The starting design is a 64-residue minibinder with three helices, set against a ketopantoate reductase C-terminal domain-containing protein from Streptomyces. All structures and outcomes described here are computed predictions, plausible but not confirmed by measurement.

Target sequence: MPEGPLADRFAALLSGSGLQVHRVPDFTTAVWRKLFTNLAANPLTALLQQRMGVFADPGMARLSRDLLREAVAVAGAEGADLGAEDIARTLELYAAAPPDGGSSMLYDRLAGRPLEHEFITGAVVRAGERHGIATPLNGMLLTLLRAVDRDLRAGRA

Starting design: MEDKEYMYTMMNYLIDKFLKKYLSEEEIKEYKREALKALYKGDVEKAFKVIEKHVEEAKKRMKQ

This is the structural model for those sequences.
Amino acid sequence: MPEGPLADRFAALLSGSGLQVHRVPDFTTAVWRKLFTNLAANPLTALLQQRMGVFADPGMARLSRDLLREAVAVAGAEGADLGAEDIARTLELYAAAPPDGGSSMLYDRLAGRPLEHEFITGAVVRAGERHGIATPLNGMLLTLLRAVDRDLRAGRA
Amino acid sequence: MEDKEYMYTMMNYLIDKFLKKYLSEEEIKEYKREALKALYKGDVEKAFKVIEKHVEEAKKRMKQ
């Protein structure tokens, strides 16, 4: 129920802030679009312990597209207005990123901090489960990230 | 999107779109730490109150 009382509460809270997104459907799209930009880069750089330059590889770009296609399907089922143009824009952002730059999840892994995978990759997987939409690639990433995070937590003990 | 996932994404969205114009880097780190602590416990209402506190502070500074 992501559009329910929370979306209304945020619309009220953000009144007078100057933000242009005021209505519940617009917030749903904005929220999914924000999540969308993180969906491939964060997990893949964190799992590989590599920088954004990896996305110059066509196989990585294709994997990223396929991950994002799963997210488009589940976001659409939740009322978000995302599509192929959002995928293309995200892939362009990855390709344009400084190749030696990392992602926030990569930096968390390198510092031994908790990963935020449950709120990013997990959101897609659980939305897929709720709507009966398969997300096998995101599901695989979530499983791998949970294993990495478990190891990080054990190392911090 | 479950409430905690929505809250998490909104937490980050607001950094990008509003809070960093008015809050210091240290204040943003504290905002994220506090909100994430609540979200890891599943306390969506506490997470909302952390976000509310910082958005209201930023709105106050915007008017100054």

The binder's first helix runs through the middle of the interface. Its Tyr6, Met7, Met10 and Leu14 cover a hydrophobic surface that includes the target's Leu6, Phe10, Phe27 and Val31, while its Tyr8 reaches the target's Glu116, Phe119 and Ile120. The second helix also approaches Glu116 and Phe119, and the third lies along the target's Arg9, Phe10 and Leu13. Each step edits the baseline, meaning the best design so far.

## Step 1: Glu45Asp

With Glu45Asp, in the binder's third helix, computed binding goes down, and the edit is dropped. Both acids form a salt bridge with the target's Arg9, and the binder's Phe48 even gains contact with the target's Leu13. The contacts do not explain the loss, though the shorter aspartate may meet the arginine with poorer geometry.

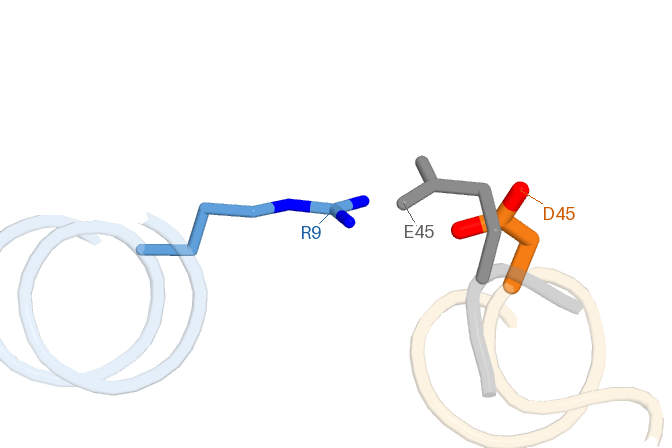
Glu45Asp beside the target's Arg9, with the old side chain in gray, the new one in orange and the target's residue in blue. Throughout, dashed lines are the polar contacts of just the one model drawn; a bond that most other predictions lack is treated as absent in the text.

## Step 2: Tyr13Phe

Tyr13Phe, in the binder's first helix, is predicted to be harmless but no improvement, so tyrosine stays. Either ring rests against the target's Ala30 and Lys34. The edit removes only a hydroxyl group, which suggests that this group adds little here.

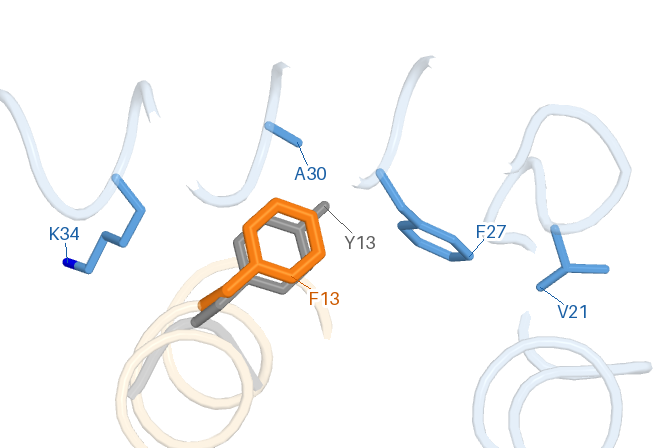
Tyr13Phe with the target's Phe27, Ala30 and Lys34.

## Step 3: Lys59Asp

Lys59Asp, late in the binder's third helix, is expected to hurt and is not kept. Lysine hydrogen-bonds to the target's backbone at Leu13 and Ser15. Aspartate instead touches the target's Ser17 and bonds to the backbone of Gly18, and neighboring contacts shift. A carboxylate cannot donate hydrogen bonds to backbone carbonyls as lysine can, and the new arrangement appears to be a poorer substitute.

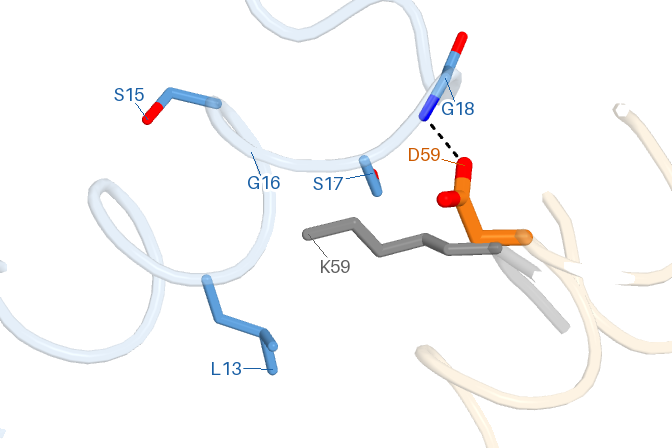
Lys59Asp with the target's Leu13, Ser15, Ser17 and Gly18.

## Step 4: Phe48Trp

Computed binding holds steady with Phe48Trp, and the baseline is unchanged. From the binder's third helix, phenylalanine lies against the target's Arg9 and Phe10. The larger tryptophan keeps both and extends to Leu13. Phenylalanine seems to cover enough of this surface already, and an added contact need not bring an advantage.

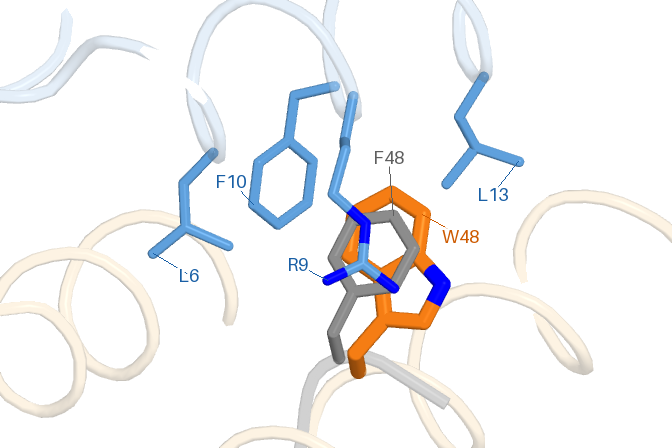
Phe48Trp among the target's Leu6, Arg9, Phe10 and Leu13.

## Step 5: Tyr6Met

The predicted effect of Tyr6Met, in the binder's first helix, is neutral, so it is not carried forward. Tyrosine touches the target's Leu6, Ala7, Phe10 and Val31. Methionine keeps Leu6 and Val31 and trades the others for Phe27. This broad hydrophobic patch apparently accepts a flexible nonpolar chain about as well as a ring.

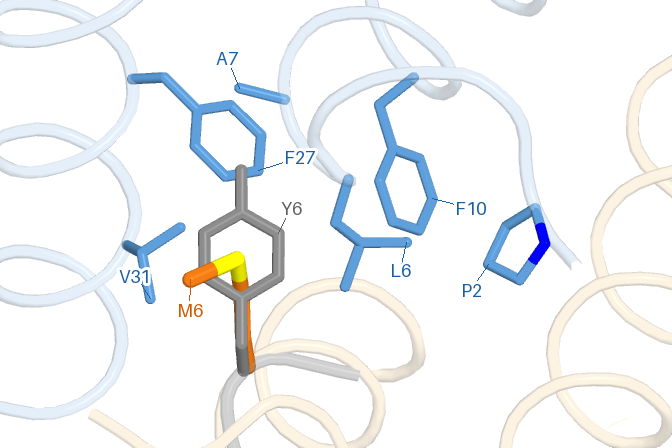
Tyr6Met among the target's Leu6, Ala7, Phe10, Phe27 and Val31.

## Step 6: Glu56Asn

Glu56Asn is expected neither to help nor to hurt, and glutamate remains. In the binder's third helix, glutamate leans on the target's Leu13, which the shorter asparagine only grazes. A leucine side chain offers no partner for a charge, so this contact is probably a minor one.

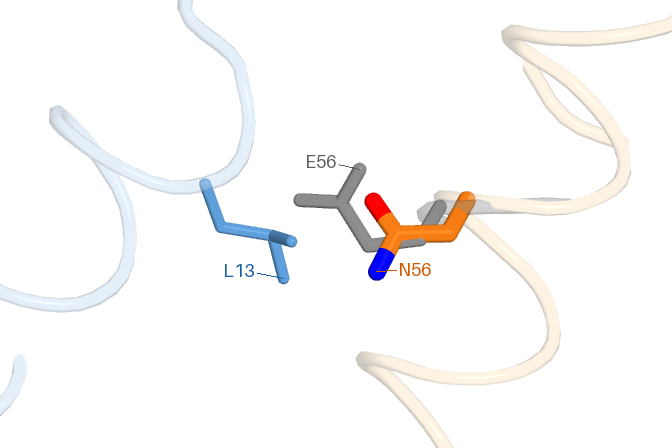
Glu56Asn beside the target's Leu13.

## Step 7: Lys32Arg

Lys32Arg, in the binder's second helix, leaves computed binding about where it is, and the baseline keeps lysine. Both side chains form a salt bridge with the target's Glu116. The pairing seems indifferent to whether an amine or a guanidinium group supplies the positive charge.

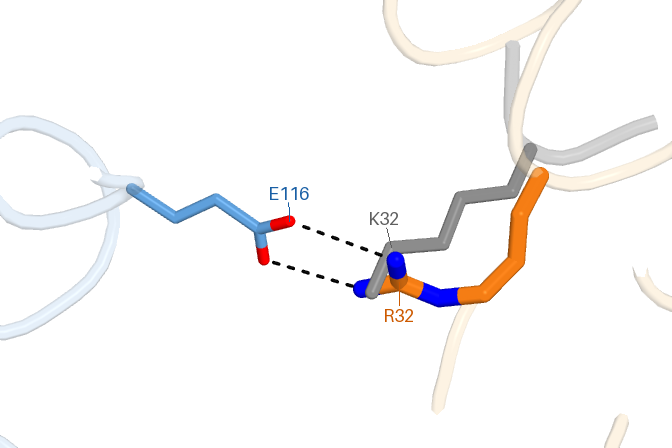
Lys32Arg beside the target's Glu116.

## Step 8: Leu39Ile

Leu39Ile, also in the binder's second helix, has no clear predicted effect and is set aside. Either isomer gives the target's Phe119 a nonpolar surface to lie against. The binder's neighboring Tyr40 loses its hydrogen bond to the target's Leu115 backbone, with no evident net cost.

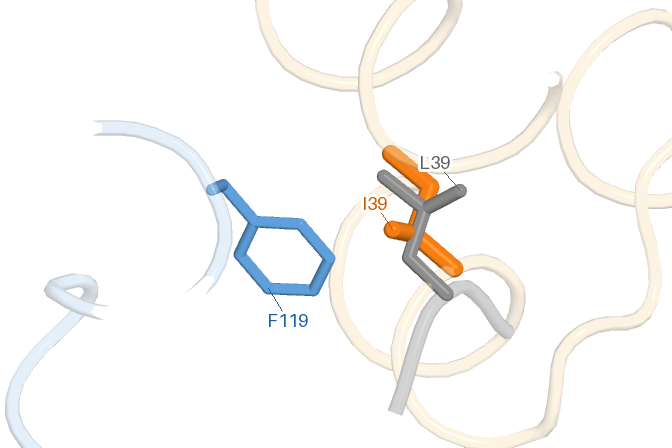
Leu39Ile next to the target's Phe119.

## Step 9: Tyr8Leu

With Tyr8Leu, in the binder's first helix, computed binding goes down sharply, and the edit is rejected. Tyrosine fits against the target's Glu116, Phe119 and Ile120 and hydrogen-bonds to Glu116. The leucine variant cannot be placed reliably on the target, so its contacts are unknown. Leucine has neither ring nor hydroxyl, and the result suggests that hydrophobicity alone is not enough here.

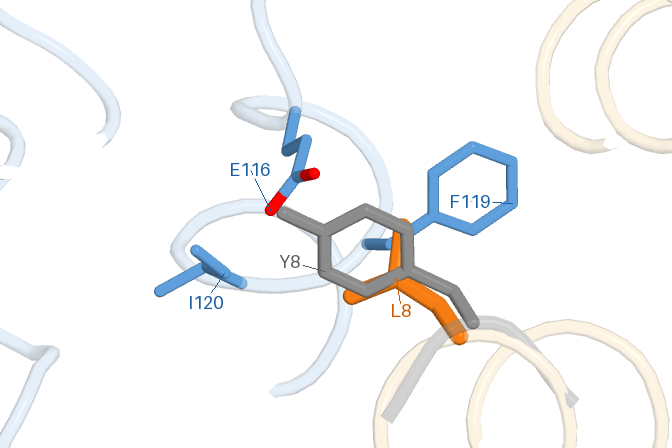
Tyr8Leu with the target's Glu116, Phe119 and Ile120.

## Step 10: Asn12Glu

Asn12Glu is predicted to be harmless, though without benefit, and the baseline stands. Asparagine, in the binder's first helix, only brushes the target's Lys34. Glutamate brings a negative charge near the target's Glu116, which would ordinarily be unfavorable. Solvent or nearby lysines may soften the repulsion.

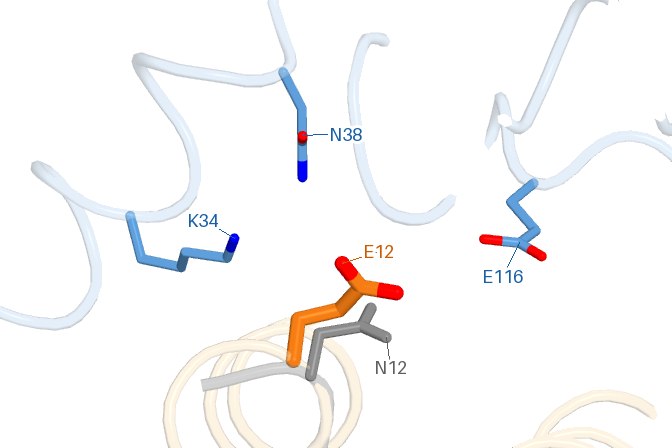
Asn12Glu with the target's Lys34, Asn38 and Glu116.

## Step 11: Glu56Thr

Glu56Thr makes little difference to computed binding and is not adopted. Like asparagine, threonine gives up most of glutamate's contact with the target's Leu13. Since differently shaped neutral residues fare alike, this binder position probably depends on neither length nor charge.

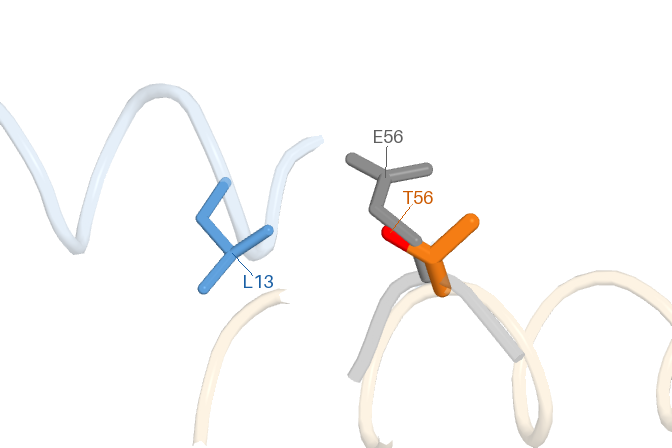
Glu56Thr next to the target's Leu13.

## Step 12: Thr9Asn

Thr9Asn, in the binder's first helix, is predicted to be helpful and becomes part of the baseline. Threonine touches the target's Val31, Lys34 and Leu35, whereas asparagine retains only Val31. Elsewhere, the binder's Tyr13 gains contact with the target's Phe27, and its Tyr40 with the target's Pro114. The binder's Met1 lets go of the target's Val31, Trp32 and Glu78.

These mixed changes offer no clear explanation. Replacing a beta-branched residue may let the helix settle differently, and the amide offers new possibilities for hydrogen bonding.

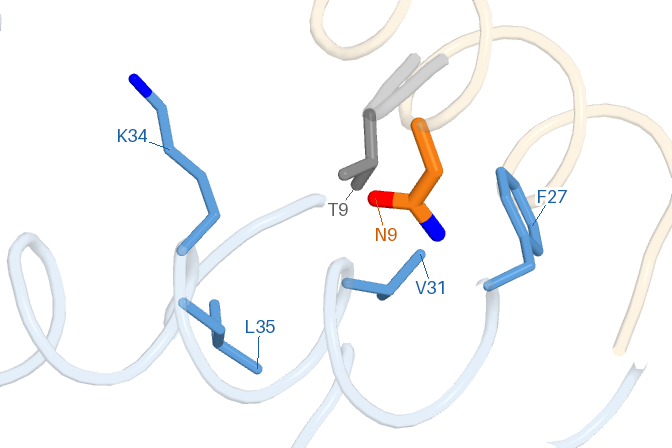
Thr9Asn among the target's Phe27, Val31, Lys34 and Leu35.

## Step 13: Lys4Arg

On the baseline that now carries Asn9, the predicted effect of Lys4Arg is neutral, and lysine stays. Both side chains, early in the binder's first helix, merely skim the target's Phe119. Cations can interact favorably with aromatic rings, but this contact seems too glancing for the choice to matter.

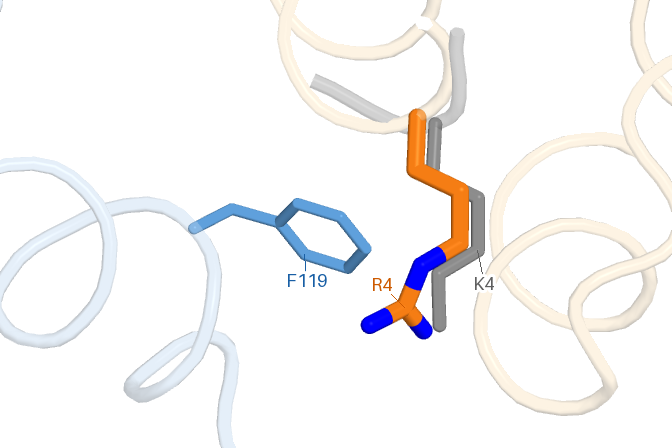
Lys4Arg beside the target's Phe119.

## Step 14: Tyr8Val

Tyr8Val is expected to hurt badly and is discarded. Valine still reaches the target's Phe119 but loses both the packing and the hydrogen bond with Glu116. The binder's Leu39 also parts from Phe119. Together with the leucine result, this points to a need for tyrosine's reach, ring or hydroxyl, although neither variant separates those features.

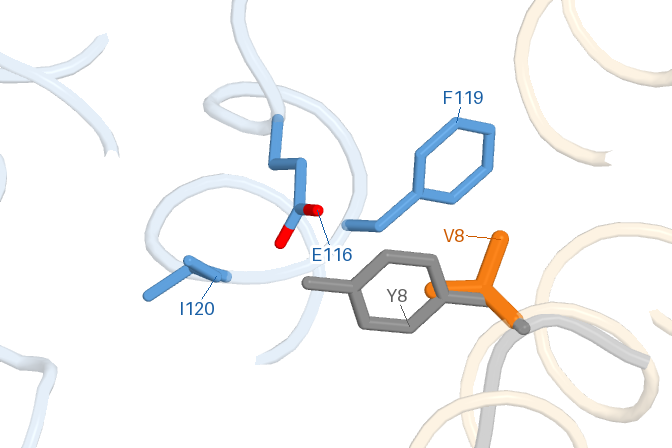
Tyr8Val with the target's Glu116, Phe119 and Ile120.

## Step 15: Lys17Phe

Computed binding is essentially unchanged by Lys17Phe, so the baseline stays as it is. At the end of the binder's first helix, lysine lies against the target's Leu19, while phenylalanine hardly reaches it. A more hydrophobic side chain presumably offers little unless it can settle onto its partner. The binder's Met1 regains its earlier contacts, without a net gain.

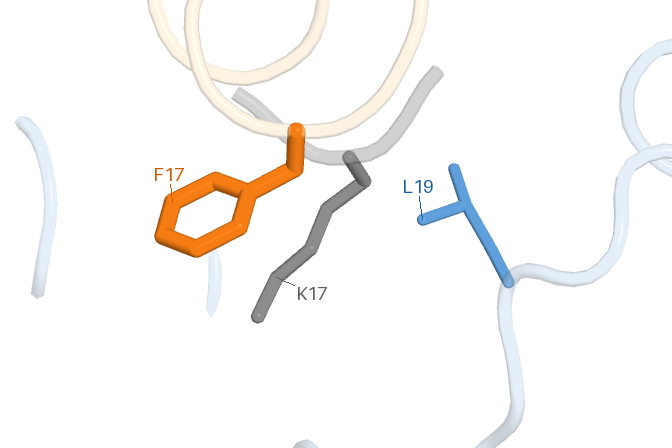
Lys17Phe beside the target's Leu19.

## Step 16: Tyr40Arg

With Tyr40Arg, in the binder's second helix, computed binding goes up, and the edit joins Asn9 in the baseline. Tyrosine rests against the target's Pro114 and Phe119 and hydrogen-bonds to the backbone of Leu115. Arginine gives up that packing and bonds to the backbone of both Pro114 and Leu115.

A long side chain tipped with hydrogen-bond donors suits the exposed carbonyls of a loop, which plausibly explains the gain. The binder's Met1 contacts also return, but they do so in the previous step too without improving the design.

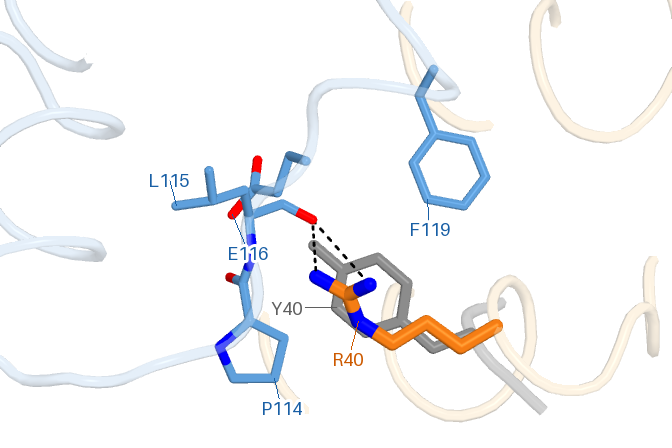
Tyr40Arg with the target's Pro114, Leu115, Glu116 and Phe119.

## Step 17: Leu36Lys

The predicted effect of Leu36Lys, in the binder's second helix, is negative, and leucine is retained. Leucine touches the target's Glu116 and Phe119. Lysine forms a salt bridge with Glu116 but leaves Phe119. Meanwhile the binder's Lys32 loses its own bridge to Glu116, and its Arg40 loses the hydrogen bonds to the target's loop. The added charge seems to compete with positive neighbors that are already well placed.

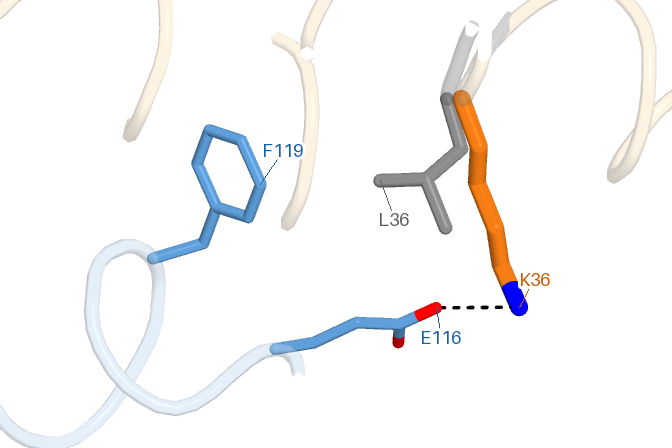
Leu36Lys beside the target's Glu116 and Phe119.

## What this target wants

The best design overall carries Thr9Asn and Tyr40Arg. Its computed binding is far better than that of the starting design, and its interface is predicted with confidence. In this model the binder's Asn9 touches the target's Val31 and Leu35 and hydrogen-bonds to the backbone of Phe119. That bond may contribute to the value of asparagine, although it is not seen when the edit is first made.

Final design: MEDKEYMYNMMNYLIDKFLKKYLSEEEIKEYKREALKALRKGDVEKAFKVIEKHVEEAKKRMKQ

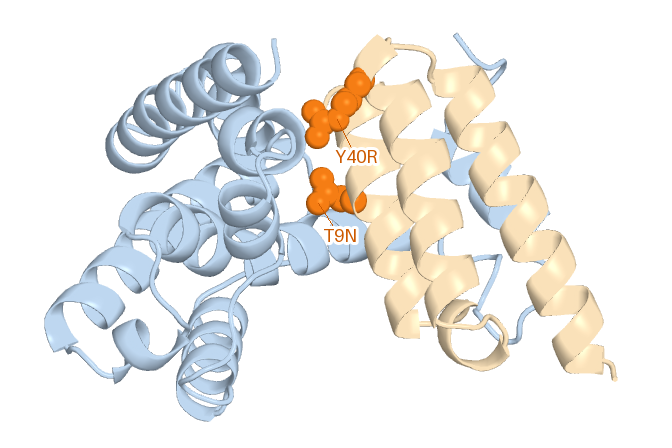
The final complex, with the target in pale blue, the binder in pale orange and the binder's Asn9 and Arg40 side chains as orange spheres.

The predictions favor, above all, keeping tyrosine at binder position 8, where it combines packing against the target's Phe119 and Ile120 with a hydrogen bond to Glu116. They prefer asparagine to threonine at position 9, and long hydrogen-bond donors facing the target's backbone, as with the binder's Arg40 and Lys59. Position 36 does better with nonpolar leucine than with lysine, and position 45 with glutamate than with aspartate opposite the target's Arg9.

The target's hydrophobic surface around Phe10 stays covered by the binder's Tyr6, Met7, Met10, Leu14 and Phe48. Binder positions 6, 13, 39 and 48 tolerate the hydrophobic alternatives tried, position 32 accepts either lysine or arginine, and the edits at 4, 12, 17 and 56 matter little. The predictions argue against smaller aliphatic residues at position 8, aspartate at 45 or 59, and an extra positive charge at 36, between the binder's Lys32 and Arg40.